Design review of a helical minibinder against a cyanobacterial PEP-CTERM protein

The target is a PEP-CTERM sorting domain-containing protein from Cyanobacteriota, and the sequence used may be only one domain of it. Its site consists mainly of strands and neighboring loops, against which a 64-residue minibinder lays two helices. The complexes described here are models, and the binding outcomes are predicted from them rather than measured.

Target sequence: MKLTTSLGLGSLAATTTLLLVGMPAYSASLSLVPSGTQLDSDAIFDRSTNIGDVIDFTFRLNTDGLTANLTNLVFSVARDPAELPLIGLDNSSSQAVFPNLNIFTIDLSNPRSEVRGATLSGSGVAPNTTIDLFTTSYRVGSALSDDGLSDLRIIEILTATDANGNDVRSAFQVDNSGVDVQQPIPEPSLVMGLSVLGIGLLVNKGKKKNSQIV

Starting binder sequence: GKIEEIERKIKILQDLAKALHYILENYNLSQETHKAVFNAKLAADIAIDALRQELIEEKERQAQ

In silico complex, binder last:
Amino acid sequence: MKLTTSLGLGSLAATTTLLLVGMPAYSASLSLVPSGTQLDSDAIFDRSTNIGDVIDFTFRLNTDGLTANLTNLVFSVARDPAELPLIGLDNSSSQAVFPNLNIFTIDLSNPRSEVRGATLSGSGVAPNTTIDLFTTSYRVGSALSDDGLSDLRIIEILTATDANGNDVRSAFQVDNSGVDVQQPIPEPSLVMGLSVLGIGLLVNKGKKKNSQIV
Amino acid sequence: GKIEEIERKIKILQDLAKALHYILENYNLSQETHKAVFNAKLAADIAIDALRQELIEEKERQAQ
Repeated sequence: MKLTTSLGLGSLAATTTLLLVGMPAYSASLSLVPSGTQLDSDAIFDRSTNIGDVIDFTFRLNTDGLTANLTNLVFSVARDPAELPLIGLDNSSSQAVFPNLNIFTIDLSNPRSEVRGATLSGSGVAPNTTIDLFTTSYRVGSALSDDGLSDLRIIEILTATDANGNDVRSAFQVDNSGVDVQQPIPEPSLVMGLSVLGIGLLVNKGKKKNSQIV
Repeated sequence: GKIEEIERKIKILQDLAKALHYILENYNLSQETHKAVFNAKLAADIAIDALRQELIEEKERQAQ
């Protein structure tokens, strides 16, 4: 877990350690990237948004260290559909190499944490490549705070097969830290505004704080 | 009542989404047909989520 509301030595040290040690052959990875584009390797954040806002998350694949095209990928995702009802999915960025996208149900027994999977297949992604698999869009729904936390999270890779037929799941680091969507802040204050900046990510901060509460 | 009607609509769409998923997984489709079936399933999934929001709102309304 690398929540870095403290920007000091903690975040730098954690980043340096993982990057330098993790280069024993460059690890492949699968991660969530929020809209507003944080290009950091770590897209974990808590996000304060207004009910009714539209937010996007991109599933990003990196194939560093693979030796052949990744031609088949299956992974699972947990989502709270009450807080993040799906309103769209755009896979145009990966369709040339993964034309066969399918989303399927794994476990709907918990209505606050539905588990679904994604299957992608095709000619595949070349080694040492970063590609965005698809972007999902959500309209922030009414939040009932409970003991559940992660509103959207990659759970695990179920299948990863390269063009030679090899199982390459062990080459991947999956960033399954997830994202929490927080309730709107009813009355902005200087202290709460600074806290949102420390937790949230950049691009939408003014809009989130500004207007939509009332 | 209204809650049961929304739940019935969700169930119908869930059954449709399962059938479309089965088609995507088990039939050899052309690229064009695959896209059409995938988009139909995506539309069903979006509609299910919208109905789940309606269901939450209706349950809250009836509890008051």

The binder's first helix meets target Asn102 and Phe104. Its second helix runs from target Asn100, past Leu89 and Leu86, to the loop carrying Ala82, with the target's charged Arg79, Glu114 and Arg116 alongside. Each mutant is made from and compared with the reference, the best design so far, which at first is the starting binder.

The first mutant carries K35L in the second helix, where the lysine only grazes target Gln95. Computed binding goes down. The model cannot place the mutant reliably, and so faint an original contact does not explain the loss.

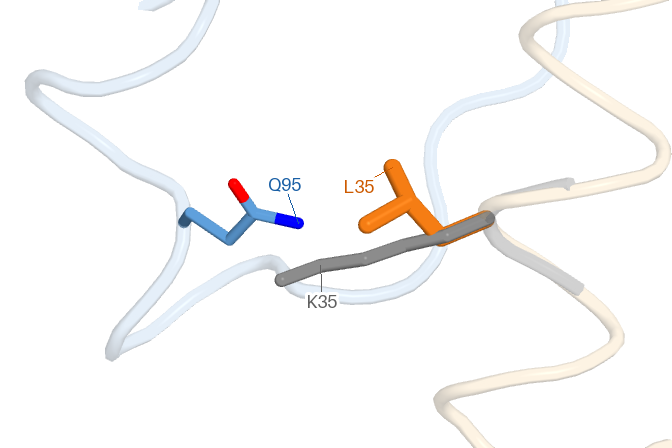
K35L is overlaid on the reference pose near target Gln95, with the old side chain gray, the new one orange and the target's residues blue. These views use one predicted model apiece and draw its polar contacts as dashes; the description keeps to bonds found in a majority of the models.

D49E and Q53F come together in the second helix. Binder Asp49 forms a salt bridge with target Arg79 and a hydrogen bond to the Leu86 backbone, binder Gln53 bonds to the backbone of target Ala82, and both rest on target Pro85. Predicted binding is weaker, with no dependable pose. The longer glutamate may misplace its charge, and phenylalanine has no side-chain hydrogen bond to offer, so either could be responsible.

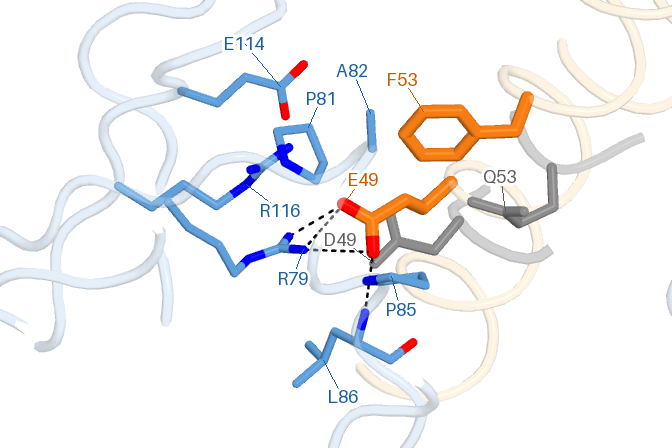
D49E and Q53F are shown with target Arg79, Ala82, Pro85 and Leu86.

Another mutant pairs I46P with Q53L. Binder Ile46 lies against target Leu86 and Ile87, while Gln53 holds the target's Ala82 loop. The pair is predicted to impair binding severely, and its placement is uncertain. Proline probably disturbs the second helix, and leucine gives up a hydrogen bond, but their effects are not separated.

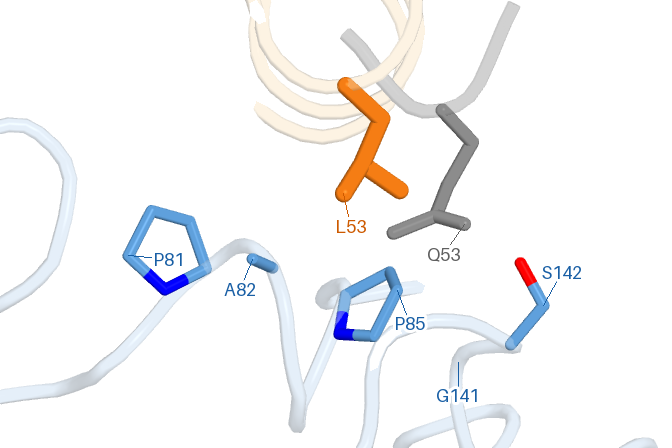
Q53L is shown beside target Pro81, Ala82, Pro85 and Ser142.

E25S and Q53H alter a hydrogen-bonding residue on each helix: Glu25 bonds to target Asn102, and Gln53 to the backbone of target Ala82. This mutant is inferior by the score. No trustworthy complex emerges, though serine may be too short, or histidine too differently shaped, to keep those bonds.

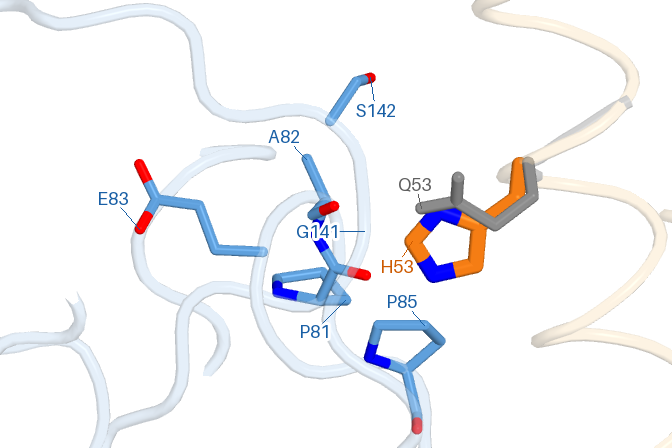
Q53H is overlaid on the reference pose near target Ala82, Pro85 and Ser142.

I46L replaces the isoleucine that sits against target Leu86 and Ile87 with its isomer. Computed binding goes down, and the binder's position is unresolved. Since size and hydrophobicity hardly differ, this patch seems sensitive to where the side chain branches.

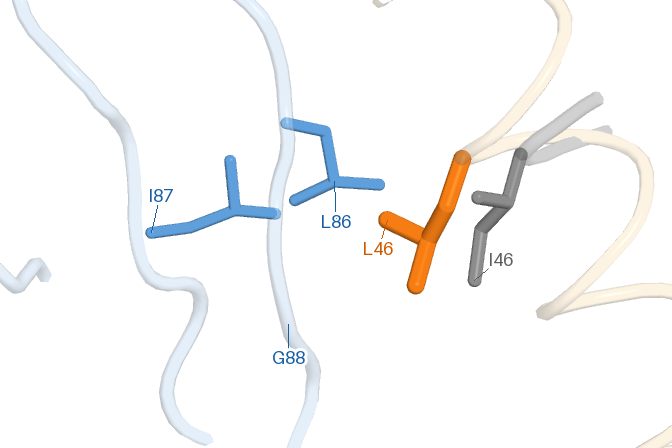
I46L is shown with target Leu86, Ile87 and Gly88.

K41R changes a second-helix lysine that hydrogen-bonds to the backbone of target Ile103. Predicted binding is about the same, and the reference stays. Arginine keeps the bond, and binder His21 gains one to the same backbone. The new side chain also puts positive charge near target Arg116, which may cancel any benefit.

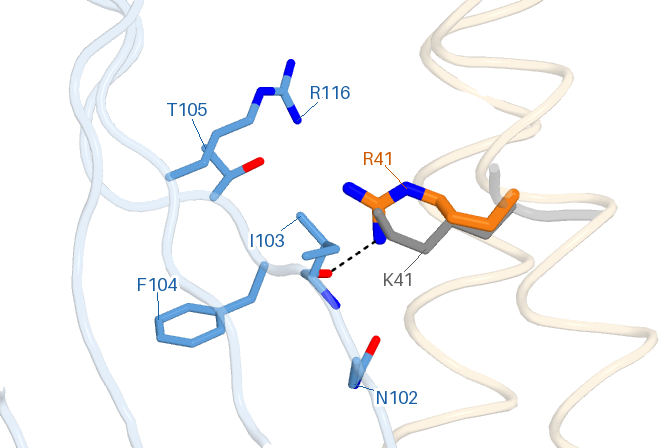
K41R is shown with target Asn102, Ile103, Phe104, Thr105 and Arg116.

L42R replaces a second-helix leucine in contact with target Leu89. Predicted binding is much weaker. The model finds no convincing arrangement, plausibly because a charged group is costly to strip of water and press against a hydrophobic side chain.

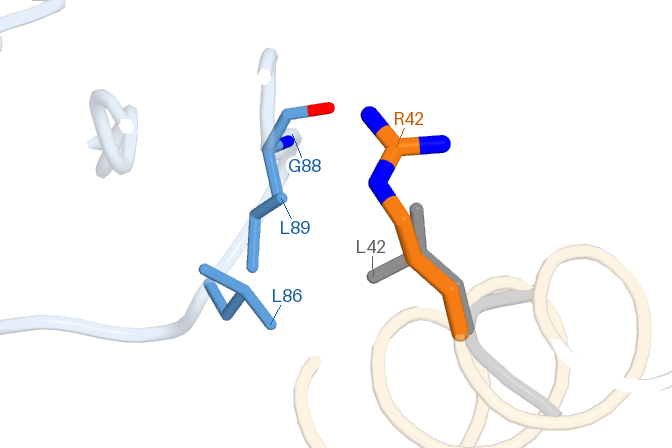
L42R is overlaid on the reference pose beside target Leu86, Gly88 and Leu89.

One helical turn away, F38I changes a ring that nestles among target Leu89, Leu101, Asn102 and Ile103. Computed binding goes down sharply, leaving no reliable pose. The shorter, branched isoleucine probably cannot span these strand residues as the flat ring does.

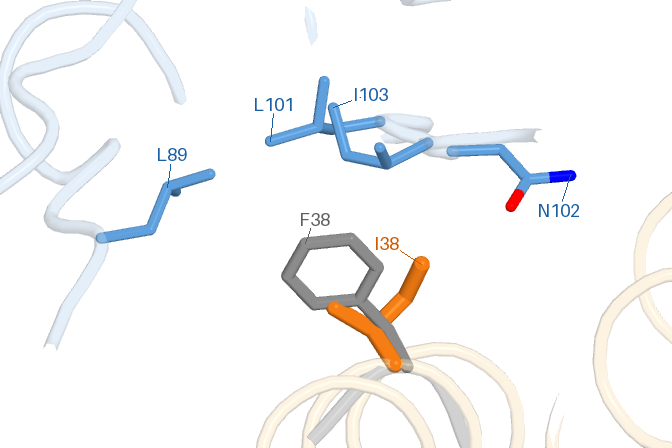
F38I is overlaid on the reference pose among target Leu89, Leu101, Asn102 and Ile103.

I56E lies toward the end of the second helix, where isoleucine touches target Ala82. The change is predicted to impair binding. Its contacts cannot be read with confidence, but a carboxylate is likely a poor partner for alanine's methyl group.

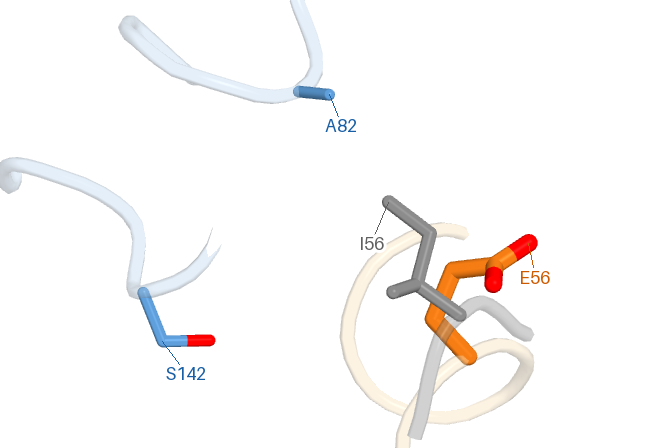
I56E is shown with target Ala82 and Ser142.

K35L returns alongside I46F, at positions that lightly touch target Gln95 and lie against target Leu86 and Ile87, respectively. The mutant is far inferior by the score and has no settled placement. Because K35L alone costs less, the phenylalanine appears to add harm, perhaps by crowding a spot that fits isoleucine.

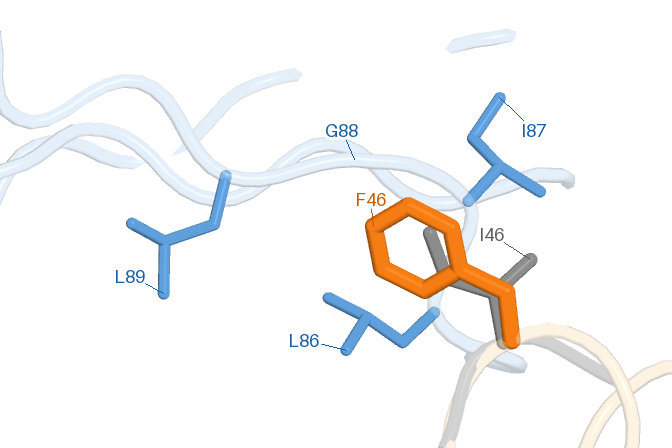
I46F is overlaid on the reference pose beside target Leu86, Ile87, Gly88 and Leu89.

The next mutant combines K41R with R52Q. Binder Lys41 bonds to the backbone of target Ile103, and binder Arg52 forms a salt bridge with target Glu114 while lying near the target's like-charged Arg116. Computed binding is essentially unchanged, and neither change is kept. Arg41 behaves as it does alone, and Gln52 makes no lasting contact. The salt bridge therefore seems dispensable, perhaps because nearby repulsion offsets it.

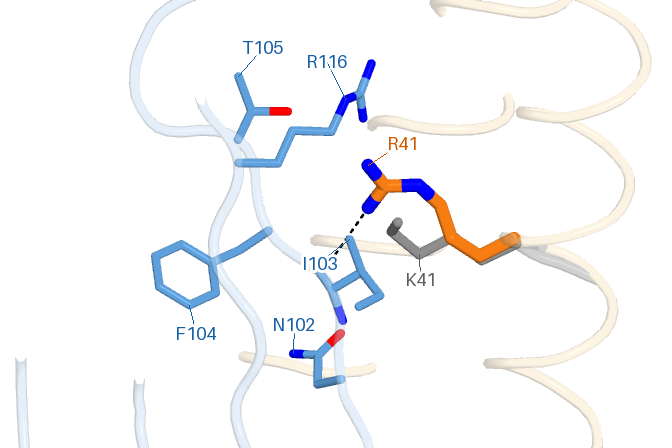
K41R is shown near target Ile103, Thr105 and Arg116.

K41Y and D49W put aromatic rings in place of the lysine bonded to target Ile103 and the aspartate paired with target Arg79. Predicted binding is far weaker, and the complex is poorly defined. Trading a salt bridge for a bulky indole is a plausible cause, although tyrosine may contribute.

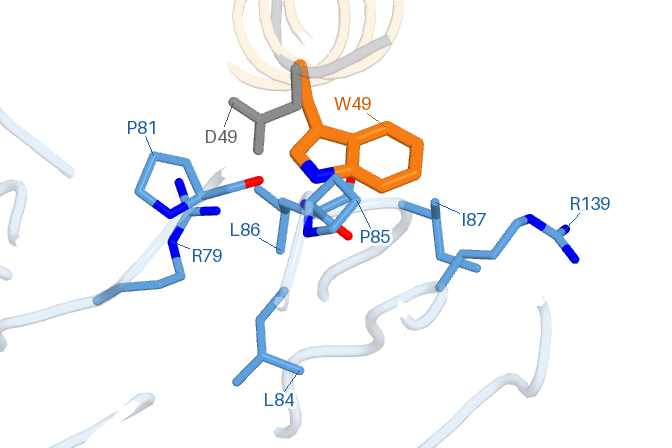
D49W is overlaid on the reference pose near target Arg79, Pro85 and Leu86.

H21E and H34Y change a histidine on each helix. Binder His21 hydrogen-bonds to target Asn102 and leans on Phe104, while binder His34 touches target Asn100 and bonds to the Leu101 backbone. Computed binding goes up greatly, and this mutant becomes the reference.

Glu21 stays against target Phe104, makes a backbone hydrogen bond with Asn102, and bonds to both the side chain and backbone of Thr105. Tyr34 keeps the bond to target Leu101 and now rests on it as well as Asn100. Binder Phe38 loses contact with target Asn102 and Ile103. The added bonds and broader ring contact probably outweigh that loss, but neither change can be credited alone.

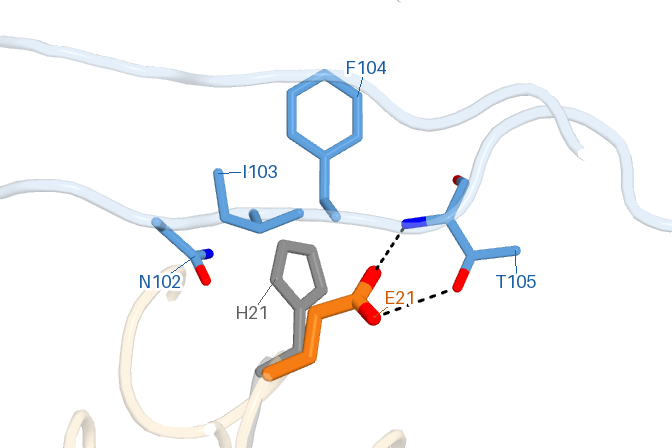
H21E is shown with target Asn102, Ile103, Phe104 and Thr105.

On this new reference, D49Y and Q53N alter the aspartate paired with target Arg79 and the glutamine that now bonds to the backbones of target Ala82 and Ser142. The pair is predicted to impair binding greatly, and no pose is credible. Tyrosine removes the charge, and asparagine may be too short to reach the loops.

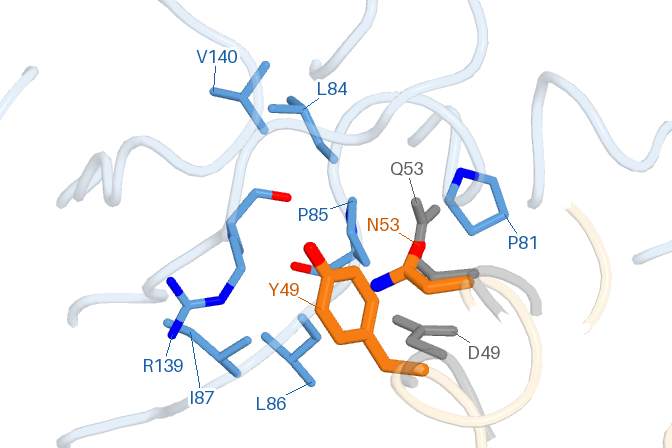
D49Y and Q53N are overlaid on the reference pose near target Pro81, Pro85, Leu86 and Arg139.

E25A and D49P replace the binder's partners for target Asn102 and Arg79. Computed binding goes down steeply, with the binder's placement in doubt. Neither new side chain can make the old polar contacts, and proline may also bend the second helix.

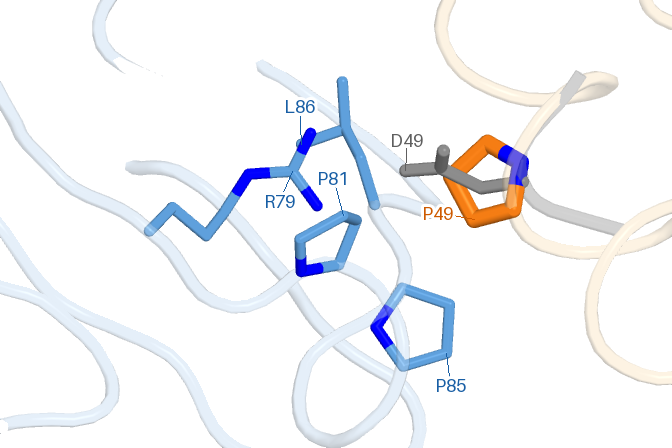
D49P is overlaid on the reference pose beside target Arg79, Pro81, Pro85 and Leu86.

E21Y and I56L change the glutamate bonded to target Asn102 and Thr105 and the isoleucine touching target Ala82. Predicted binding is weaker. Tyr21 lies along target Asn102, Ile103 and Phe104 without the hydrogen bonds, Leu56 has no persistent contact, and binder Gln53 loses its bond to target Ser142. Losses at either end of the interface could account for the result.

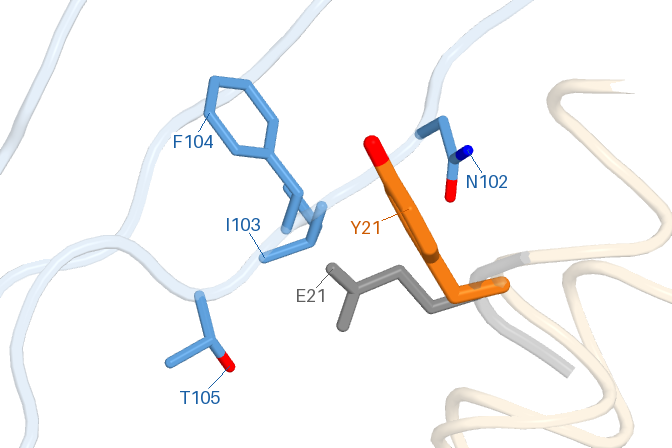
E21Y is shown with target Asn102, Ile103, Phe104 and Thr105.

K41L replaces the lysine that bonds to the backbone of target Ile103. It is predicted to improve binding and is carried into the reference. Leucine only brushes target Asn102, Ile103 and Arg116. Elsewhere, binder Glu21 gains a salt bridge with target Arg116, binder Gln31 bonds to the backbone of target Pro99, and binder Phe38 regains target Ile103. The benefit may be indirect: removing a positive charge, which K41R retains, could free Arg116 to pair with Glu21.

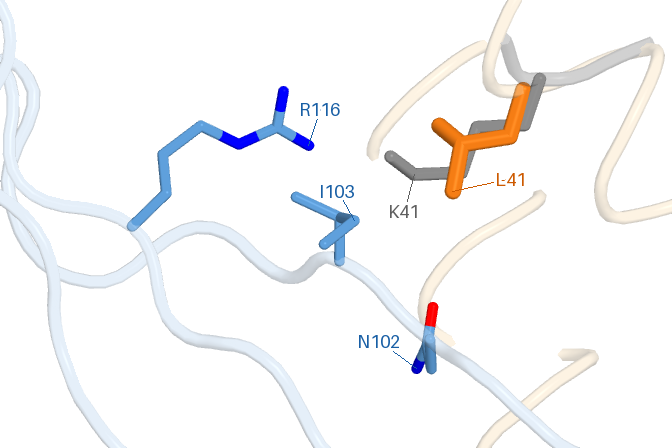
K41L is shown with target Asn102, Ile103 and Arg116.

R8E and Q14Y alter two first-helix residues that make no regular contact with the target. Predicted binding holds about level, and the reference stays. Glu8 remains unengaged, Tyr14 reaches target Leu108, and binder Gln31 loses its bond to target Pro99. These peripheral contacts may offset each other or simply matter little.

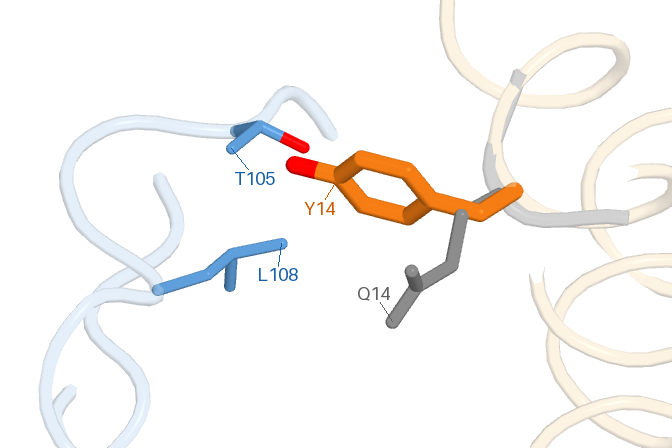
Q14Y is shown with target Thr105 and Leu108.

The best design carries H21E, H34Y and K41L. Its predicted binding is far stronger than that of the starting binder, and its interface is modeled with confidence.

Final binder sequence: GKIEEIERKIKILQDLAKALEYILENYNLSQETYKAVFNALLAADIAIDALRQELIEEKERQAQ

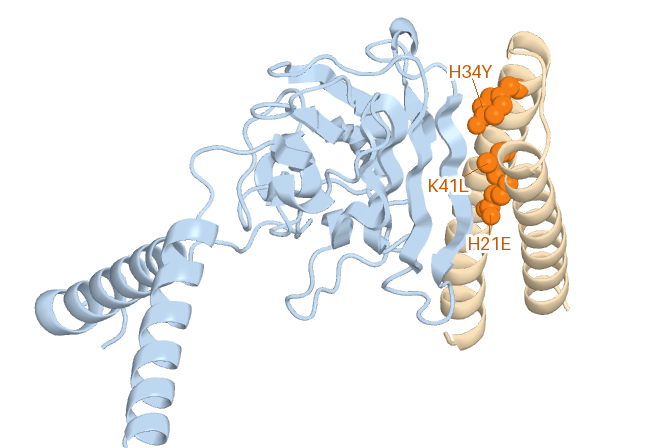
The whole final complex is shown with the target pale blue, the binder pale orange and the side chains that differ from the start as orange spheres.

The predictions favor a closely fitted hydrophobic center, with binder Phe38 and Leu42 against target Leu89 and binder Ile46 against target Leu86 and Ile87. Along the target strand from Asn100 to Thr105, they favor a hydrogen-bonding glutamate at binder position 21 together with tyrosine at 34 and, in that setting, uncharged leucine at 41. Toward the loops, they favor a short acid at 49 for target Arg79, glutamine at 53 for backbone bonds, and isoleucine at 56 for target Ala82. The case for binder Asp49, Gln53 and Glu25 rests only on paired changes, while positions 8, 14 and 52 appear tolerant of the substitutions tried. The models argue against charge at 42 or 56, replacing the ring at 38 with isoleucine, reshaping 46, leucine at 35, bulky rings at 49 and proline within the second helix.